The target was a bacterial SUI1 domain-containing protein.

Target sequence: MNNSRLVWSSDGGDLRKKRAGGTSTVDESTLQLKVRRLTSGKGRTVIEITGLPRNKSWCKDLASQLKKGLGTGGAYKDDFIEIHGEKLEQVTSMLDDRSLKWKKTGG

Starting nanobody, numbered sequentially like the target: QVQLQESGGGLVQAGGSLRLSCKASGILARIESNTWYRQAPGKERELVALIFDDGDTATVDSVKGRFTISRDNVQNTVYLEMNNLKPEDTAVYYCNAYDAVSDENYWGQGTQVTVSS

In silico complex, binder last:
């Protein structure tokens, strides 16, 4: 019996790809994200994050983490992450927790 | 499937005005927001203004007081009214629609705005 046959995944059981896919290929030490706060006429806030690396899966993961961690709406729009809500300090705190460099830019 | 078509771009002298239109066609399940972006040559695309599904708007500081985003839900059209145009407003302008039901973005092809001094 092939005990411990946890390697019968649909991608052939080669764990080298899974280990590489389980870590980001983005060199986060080179990033400086740009974070901008916009305020609407009714006082709604949009937090825009730019300076993203060219790695769609990394960006979607960050967007998902932010939306889930803040319990708010938002969108990943290729080159931009938008977070909807008065959450600037919480967004920047989550970036700090991931050790991501960021700079606040004008609204 | 949603398709967006921008129009209204062109050449205008500084101090002039343009009105861009972004007409949506197709089935729109739920559009949470519409946004205008712009991209100048050699620069990254940047946010200009957005409008939420309840009609609330936000505008970046560099165009605040000069540009106004609006939406006509009967015509399924989003507008960007651009006044007191400056050469630095020269760019291709793109509209975006975000569908919260499908979690999808839709982009138009862009319309060129050129402001001569």

All structures and binding effects described here were predicted by a model, not observed in experiments.

The first round changed the nanobody's Asp56 to Ser and Tyr98 to Lys, and predicted binding was sharply reduced. Asp56 in CDR2 had hydrogen-bonded to the target's Ser40 and the backbone of Gly41 and Lys42, while Tyr98 in CDR3 had rested on target Ala75. The mutant could not be placed reliably, so the starting sequence remained the working design.

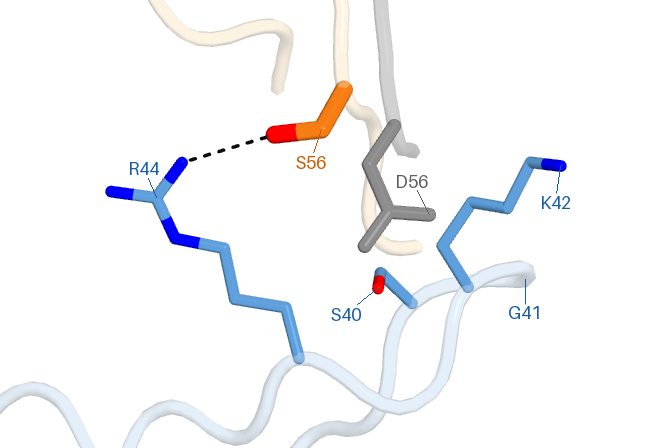
Asp56 to Ser near target Ser40, Gly41, Lys42 and Arg44, with the old side chain gray, the new one orange and target residues blue. Dashes in these pictures mark polar contacts in a single prediction; the discussion ignores those that don't recur across predictions.

Phe52 to Ile, with Asn105 to Asp, was predicted to diminish binding. The Phe52 ring had lain against target Arg44, Val46 and His84, and Asn105 had hydrogen-bonded to the backbone of target Tyr76. Isoleucine lacks that flat face and aspartate that hydrogen-bond donor, but the mutant's placement was too uncertain to check either explanation.

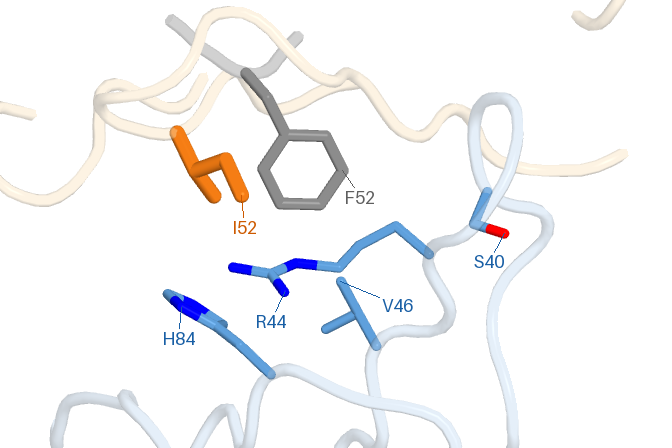
Phe52 to Ile near target Arg44, Val46 and His84.

Leu50 to Phe and Asn105 to Gln made the nanobody much less likely to bind, by the model. Leu50 had touched target Val46, and Asn105 target Tyr76 and Lys77. Both replacements were larger, but no dependable complex emerged to show whether size mattered.

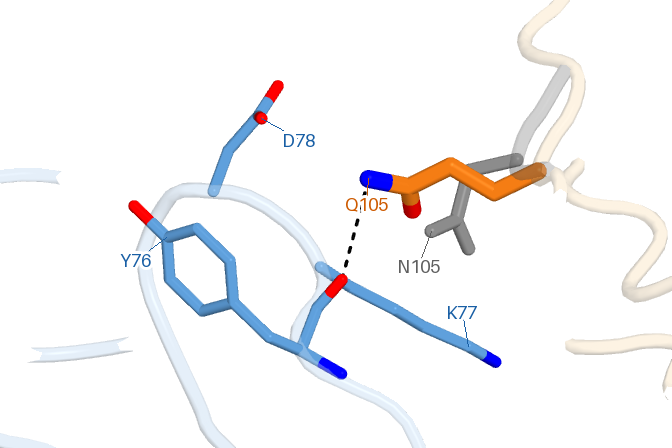
Asn105 to Gln near target Tyr76, Lys77 and Asp78.

With Tyr98 to Trp and Asn105 to Thr, predicted binding improved. The tryptophan reached beyond target Ala75 to Gly74 and His84, and its broad ring plausibly suited a patch where small residues leave the backbone accessible. Thr105 stayed against target Lys77 without the bond to Tyr76, and the nanobody's Glu32 lost its hydrogen bond to target His84. The pair entered the working design.

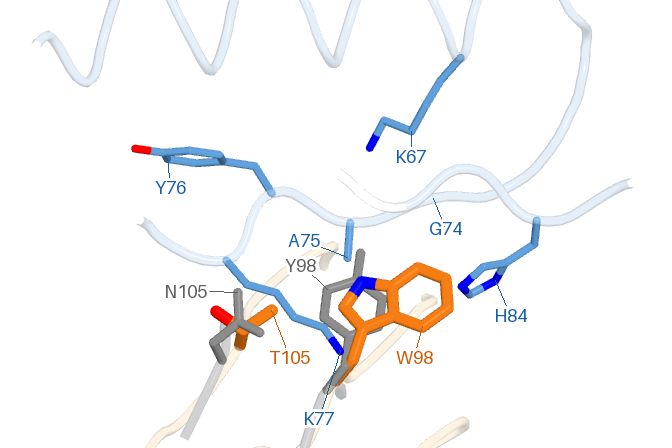
Tyr98 to Trp and Asn105 to Thr near target Gly74, Ala75, Tyr76, Lys77 and His84.

Ser33 to Thr and Phe52 to Trp were predicted to boost binding. Trp52 kept the contacts with target Arg44 and Val46 and added Ser40, while Thr33 in CDR1 grazed target Lys77 and His84, which serine had not. Wider aromatic coverage was a likely contributor, although neither mutation was tested alone. Both were carried forward.

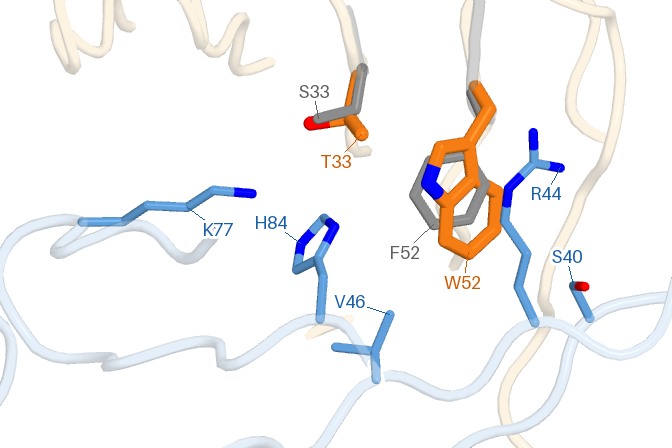
Phe52 to Trp and Ser33 to Thr near target Ser40, Arg44, Val46, Lys77 and His84, with the old binder superimposed on the new pose.

Predicted binding fell steeply with Asp54 to Trp and Trp98 to Thr. These removed the CDR2 carboxylate paired with target Arg44 and the ring covering target Gly74, Ala75 and His84. Either loss could have mattered, and the model found no convincing arrangement for the mutant.

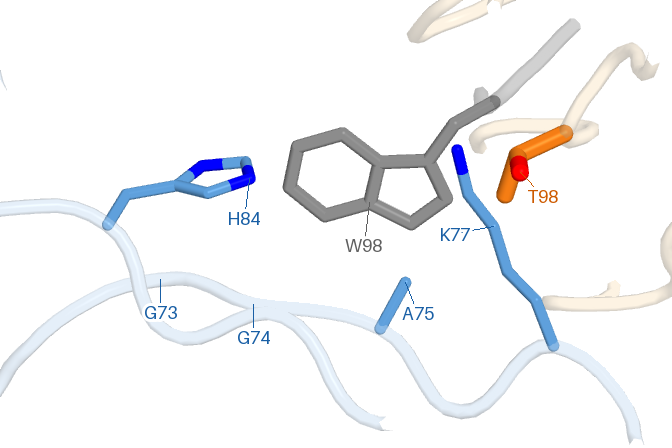
Trp98 to Thr near target Gly74, Ala75 and His84.

The round combining Thr35 to Gly and Asp103 to Gly reduced predicted binding. Thr35 had hydrogen-bonded to target Lys77 and Asp103 had formed a salt bridge with target Lys67, and the glycines replaced neither interaction. The nanobody shifted, its Arg45 leaving target Phe80 and pairing with Asp79, which apparently did not compensate.

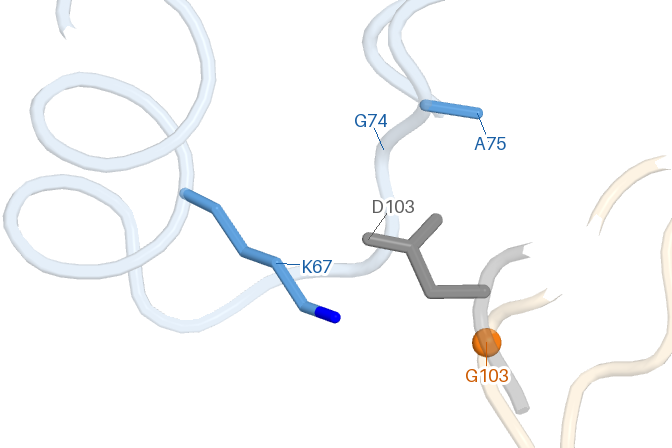
Asp103 to Gly near target Lys67, Gly74 and Ala75.

Ser102 to Gly and Tyr106 to Thr left predicted binding essentially unchanged. Neither CDR3 position engaged the target consistently before or afterward, which probably explained the tolerance. The mutations were not adopted.

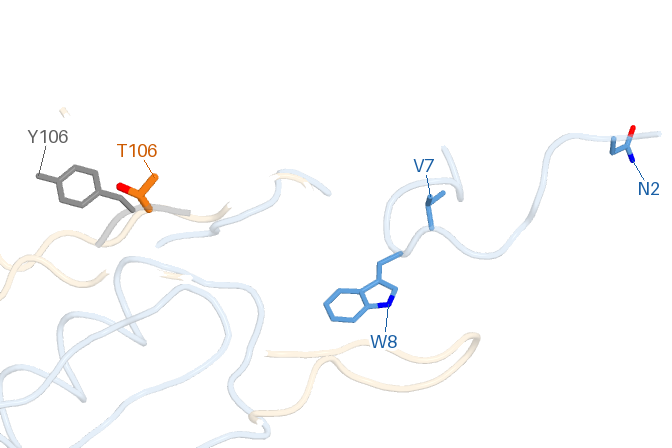
Tyr106 to Thr with target Asn2, Val7 and Trp8.

By the model, Ser102 to Leu with Thr105 to Asp made binding far less likely. Leu102 found no lasting partner, while Asp105 formed a salt bridge with target Lys77. However, the nanobody's Thr35 lost its hydrogen bond to that lysine, and framework residues Arg45 and Leu47 lost contact with target Phe80 and Glu48, respectively. The new charge pair may have cost more in surrounding interactions than it supplied.

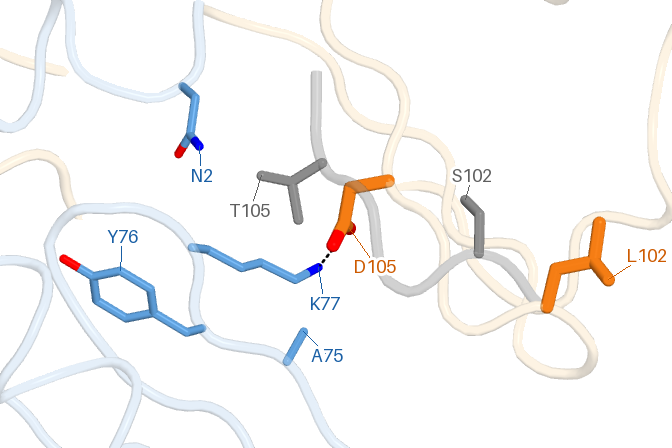
Thr105 to Asp and Ser102 to Leu with target Asn2, Ala75, Tyr76 and Lys77.

Asn34 to Thr and Ala58 to Ile were predicted to boost binding greatly. Ala58 in CDR2 had touched only target Ser40, whereas isoleucine also reached Leu38, Thr39 and Val46, a strand surface well suited to a branched hydrocarbon. Position 34 stayed out of contact, and the nanobody's Leu47 withdrew from target Leu38 and Glu48. Ile58 offered the more visible explanation, though an indirect effect of Thr34 remained possible. Both joined the working design.

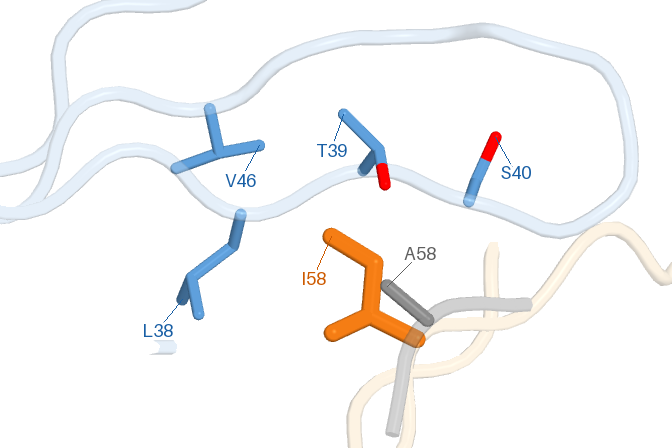
Ala58 to Ile near target Leu38, Thr39, Ser40 and Val46.

Asp54 to Gln and Asn96 to Tyr severely diminished predicted binding. Glutamine could not reproduce the salt bridge to target Arg44, and tyrosine added bulk where Asn96 in CDR3 had met target Lys77. The mutant's position was too doubtful for its contacts to be read.

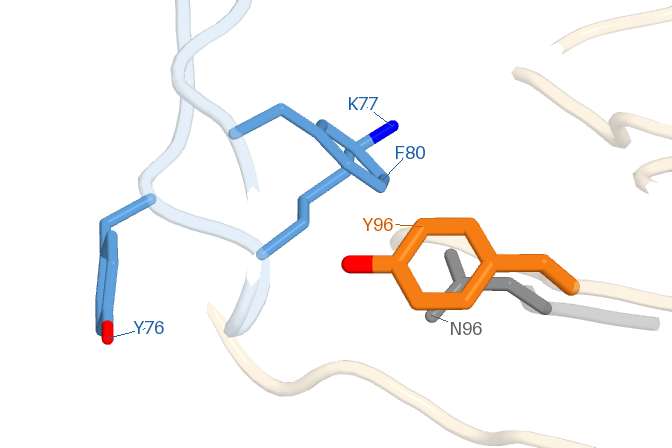
Asn96 to Tyr near target Tyr76, Lys77 and Phe80.

Asp56 to Glu, paired with Asn96 to Leu, also brought a large predicted loss. Glutamate preserved the hydrogen bond to target Ser40 and the salt bridge that Asp56 by then made with Arg44, but not the bonds to the Gly41 and Lys42 backbone. The nanobody's Thr57 also lost its backbone bond to target Gly41, while Leu96 still touched target Lys77. This target loop seemed to need the aspartate's length as well as its charge.

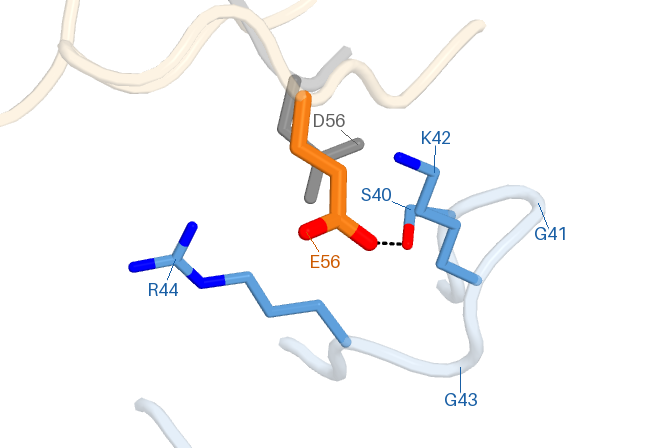
Asp56 to Glu near target Ser40, Gly41, Lys42 and Arg44.

After Thr35 to Tyr and Thr105 to Leu, the nanobody was much less likely to bind, by the model. Tyr35 hydrogen-bonded to target Glu82 as well as Lys77, and Leu105 stayed against that lysine. Elsewhere, Asp56 lay less closely against target Arg44, and the nanobody's Trp107 lost its hydrogen bond to target Asp78. These changes did not clearly account for so large a drop.

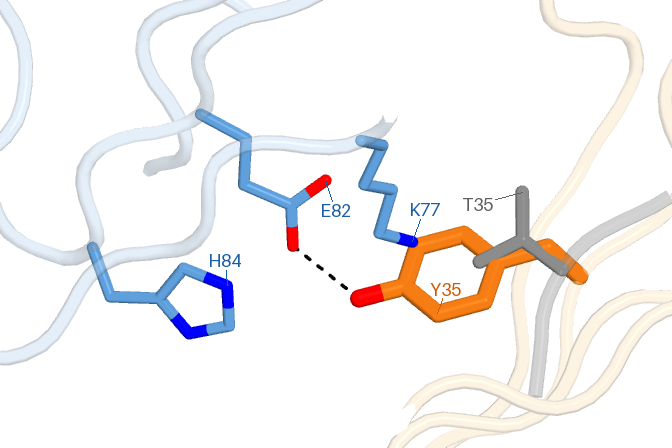
Thr35 to Tyr near target Lys77, Glu82 and His84.

Predicted binding was greatly reduced by Ile58 to Val and Asn96 to Ser. Valine retained target Leu38 and Ser40 but no longer reached Thr39 or Val46, and serine fell out of contact with target Lys77. Both side chains were apparently too short to fill their sites.

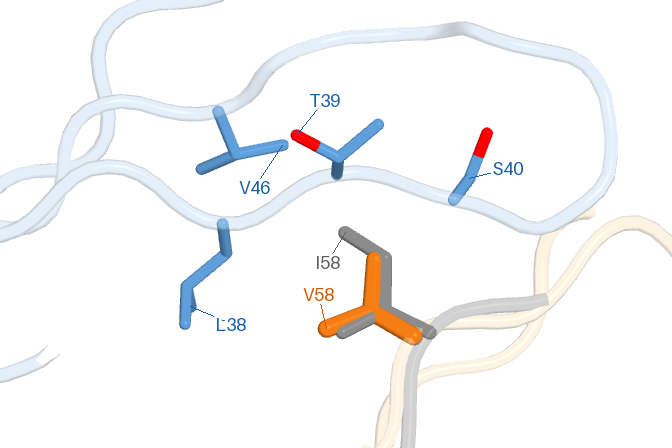
Ile58 to Val near target Leu38, Thr39, Ser40 and Val46.

Trp52 to Tyr with Asp103 to Asn was predicted to diminish binding substantially. Tyrosine stayed against target Arg44 and hydrogen-bonded to His84, but gave up Ser40 and Val46. Neutral Asn103 only brushed target Lys67, without a salt bridge. Polar contacts gained elsewhere, including one between Asp54 and target Lys42, seemed not to offset these losses.

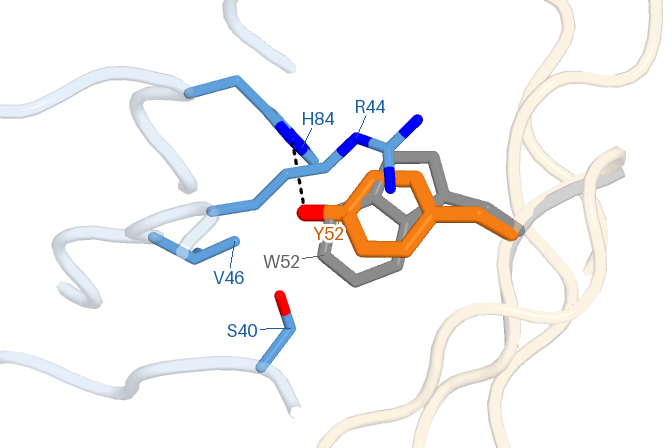
Trp52 to Tyr near target Ser40, Arg44, Val46 and His84.

Leu50 to Phe, this time with Thr105 to Val, made little difference to predicted binding. Phe50 settled against target Glu82, which leucine had only skimmed, while Val105 touched target Lys77 more lightly than threonine had. Phenylalanine was thus tolerable in this setting, despite the earlier result alongside Gln105. The working design stayed as it was.

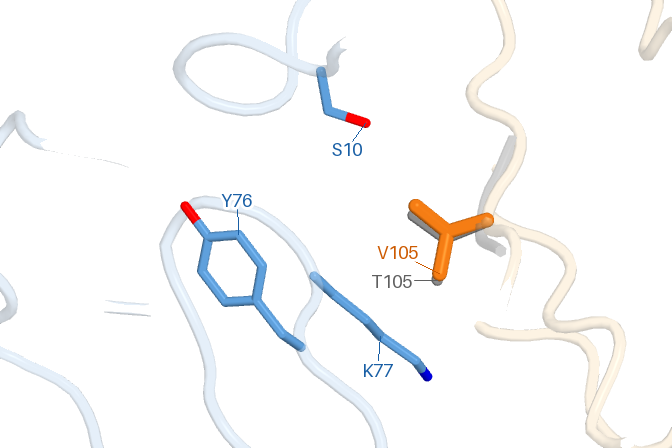
Thr105 to Val near target Tyr76 and Lys77, with the old binder superimposed on the new pose.

Asp56 to Gln and Asn96 to Tyr caused a steep decline in predicted binding. Gln56 still hydrogen-bonded to the target loop but lacked the salt bridge to Arg44, and both it and Thr57 lost their bonds to target Gly41. Tyr96 gained a hydrogen bond to the backbone of target Tyr76, and Asp53 paired with target Arg44. As with glutamate, a longer residue at 56 may have spoiled the fit against the loop.

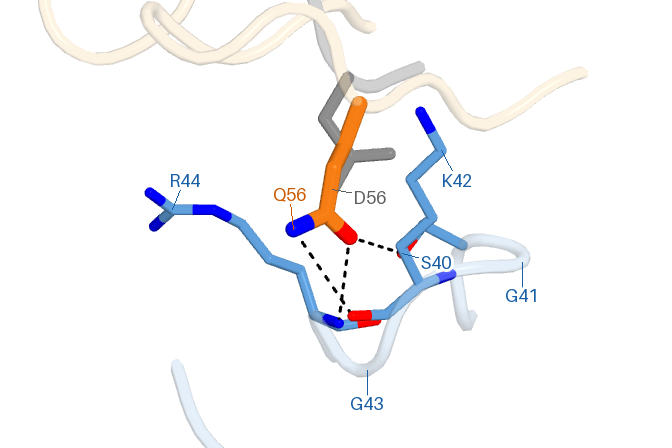
Asp56 to Gln near target Ser40, Gly41, Lys42 and Arg44.

With Trp98 to Thr and Thr105 to Met, predicted binding was reduced. Methionine maintained contact with target Lys77, but Thr98 made only glancing contact with target Ala75 and Lys77, leaving Gly74 and His84 uncovered. Loss of the large ring was the more evident explanation.

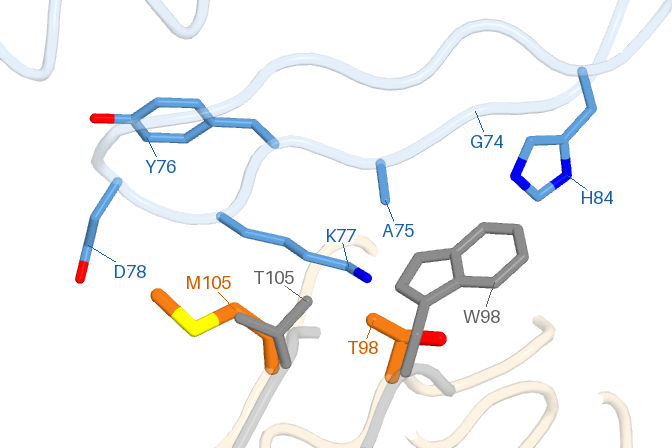
Trp98 to Thr and Thr105 to Met near target Gly74, Ala75, Lys77 and His84.

The best design overall was the one from round ten, carrying Thr33, Thr34, Trp52, Ile58, Trp98 and Thr105. Its interface was modelled with confidence, and its predicted binding was far better than that of the starting nanobody.

Final sequence: QVQLQESGGGLVQAGGSLRLSCKASGILARIETTTWYRQAPGKERELVALIWDDGDTITVDSVKGRFTISRDNVQNTVYLEMNNLKPEDTAVYYCNAWDAVSDETYWGQGTQVTVSS

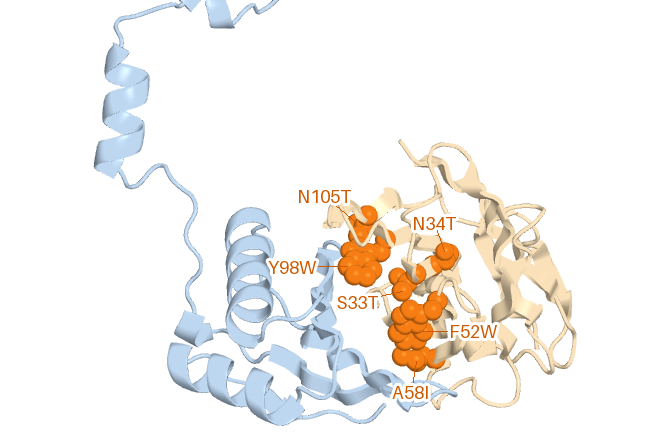
The final complex, with the target pale blue, the nanobody pale orange and the side chains that differ from the start as orange spheres.

The predictions favored a binder with broad side chains over the target's strands, although the paired mutations left individual contributions uncertain. Trp52 covered target Ser40, Arg44 and Val46, Ile58 filled the adjoining patch around target Leu38, and Trp98 lay over target Gly74, Ala75 and His84. Short acidic residues suited the basic sites: Asp54 and Asp56 at target Arg44, and Asp103 at target Lys67. Asp56 and the Thr57 backbone also held the target loop at Gly41. Around target Lys77, the model favored compact, neutral residues, namely Thr35, Asn96 and Thr105, supported by the framework's Tyr37 and Trp107, with Arg45 engaging target Asp79 and Phe80.

The predictions argued against shrinking the residues at 52, 58 or 98, neutralizing the contacting aspartates, lengthening the side chain at 56, replacing Thr35 or Asn96, or placing an acid at 105. A new hydrogen bond or salt bridge was a poor guide to predicted binding when established contacts were lost along with it.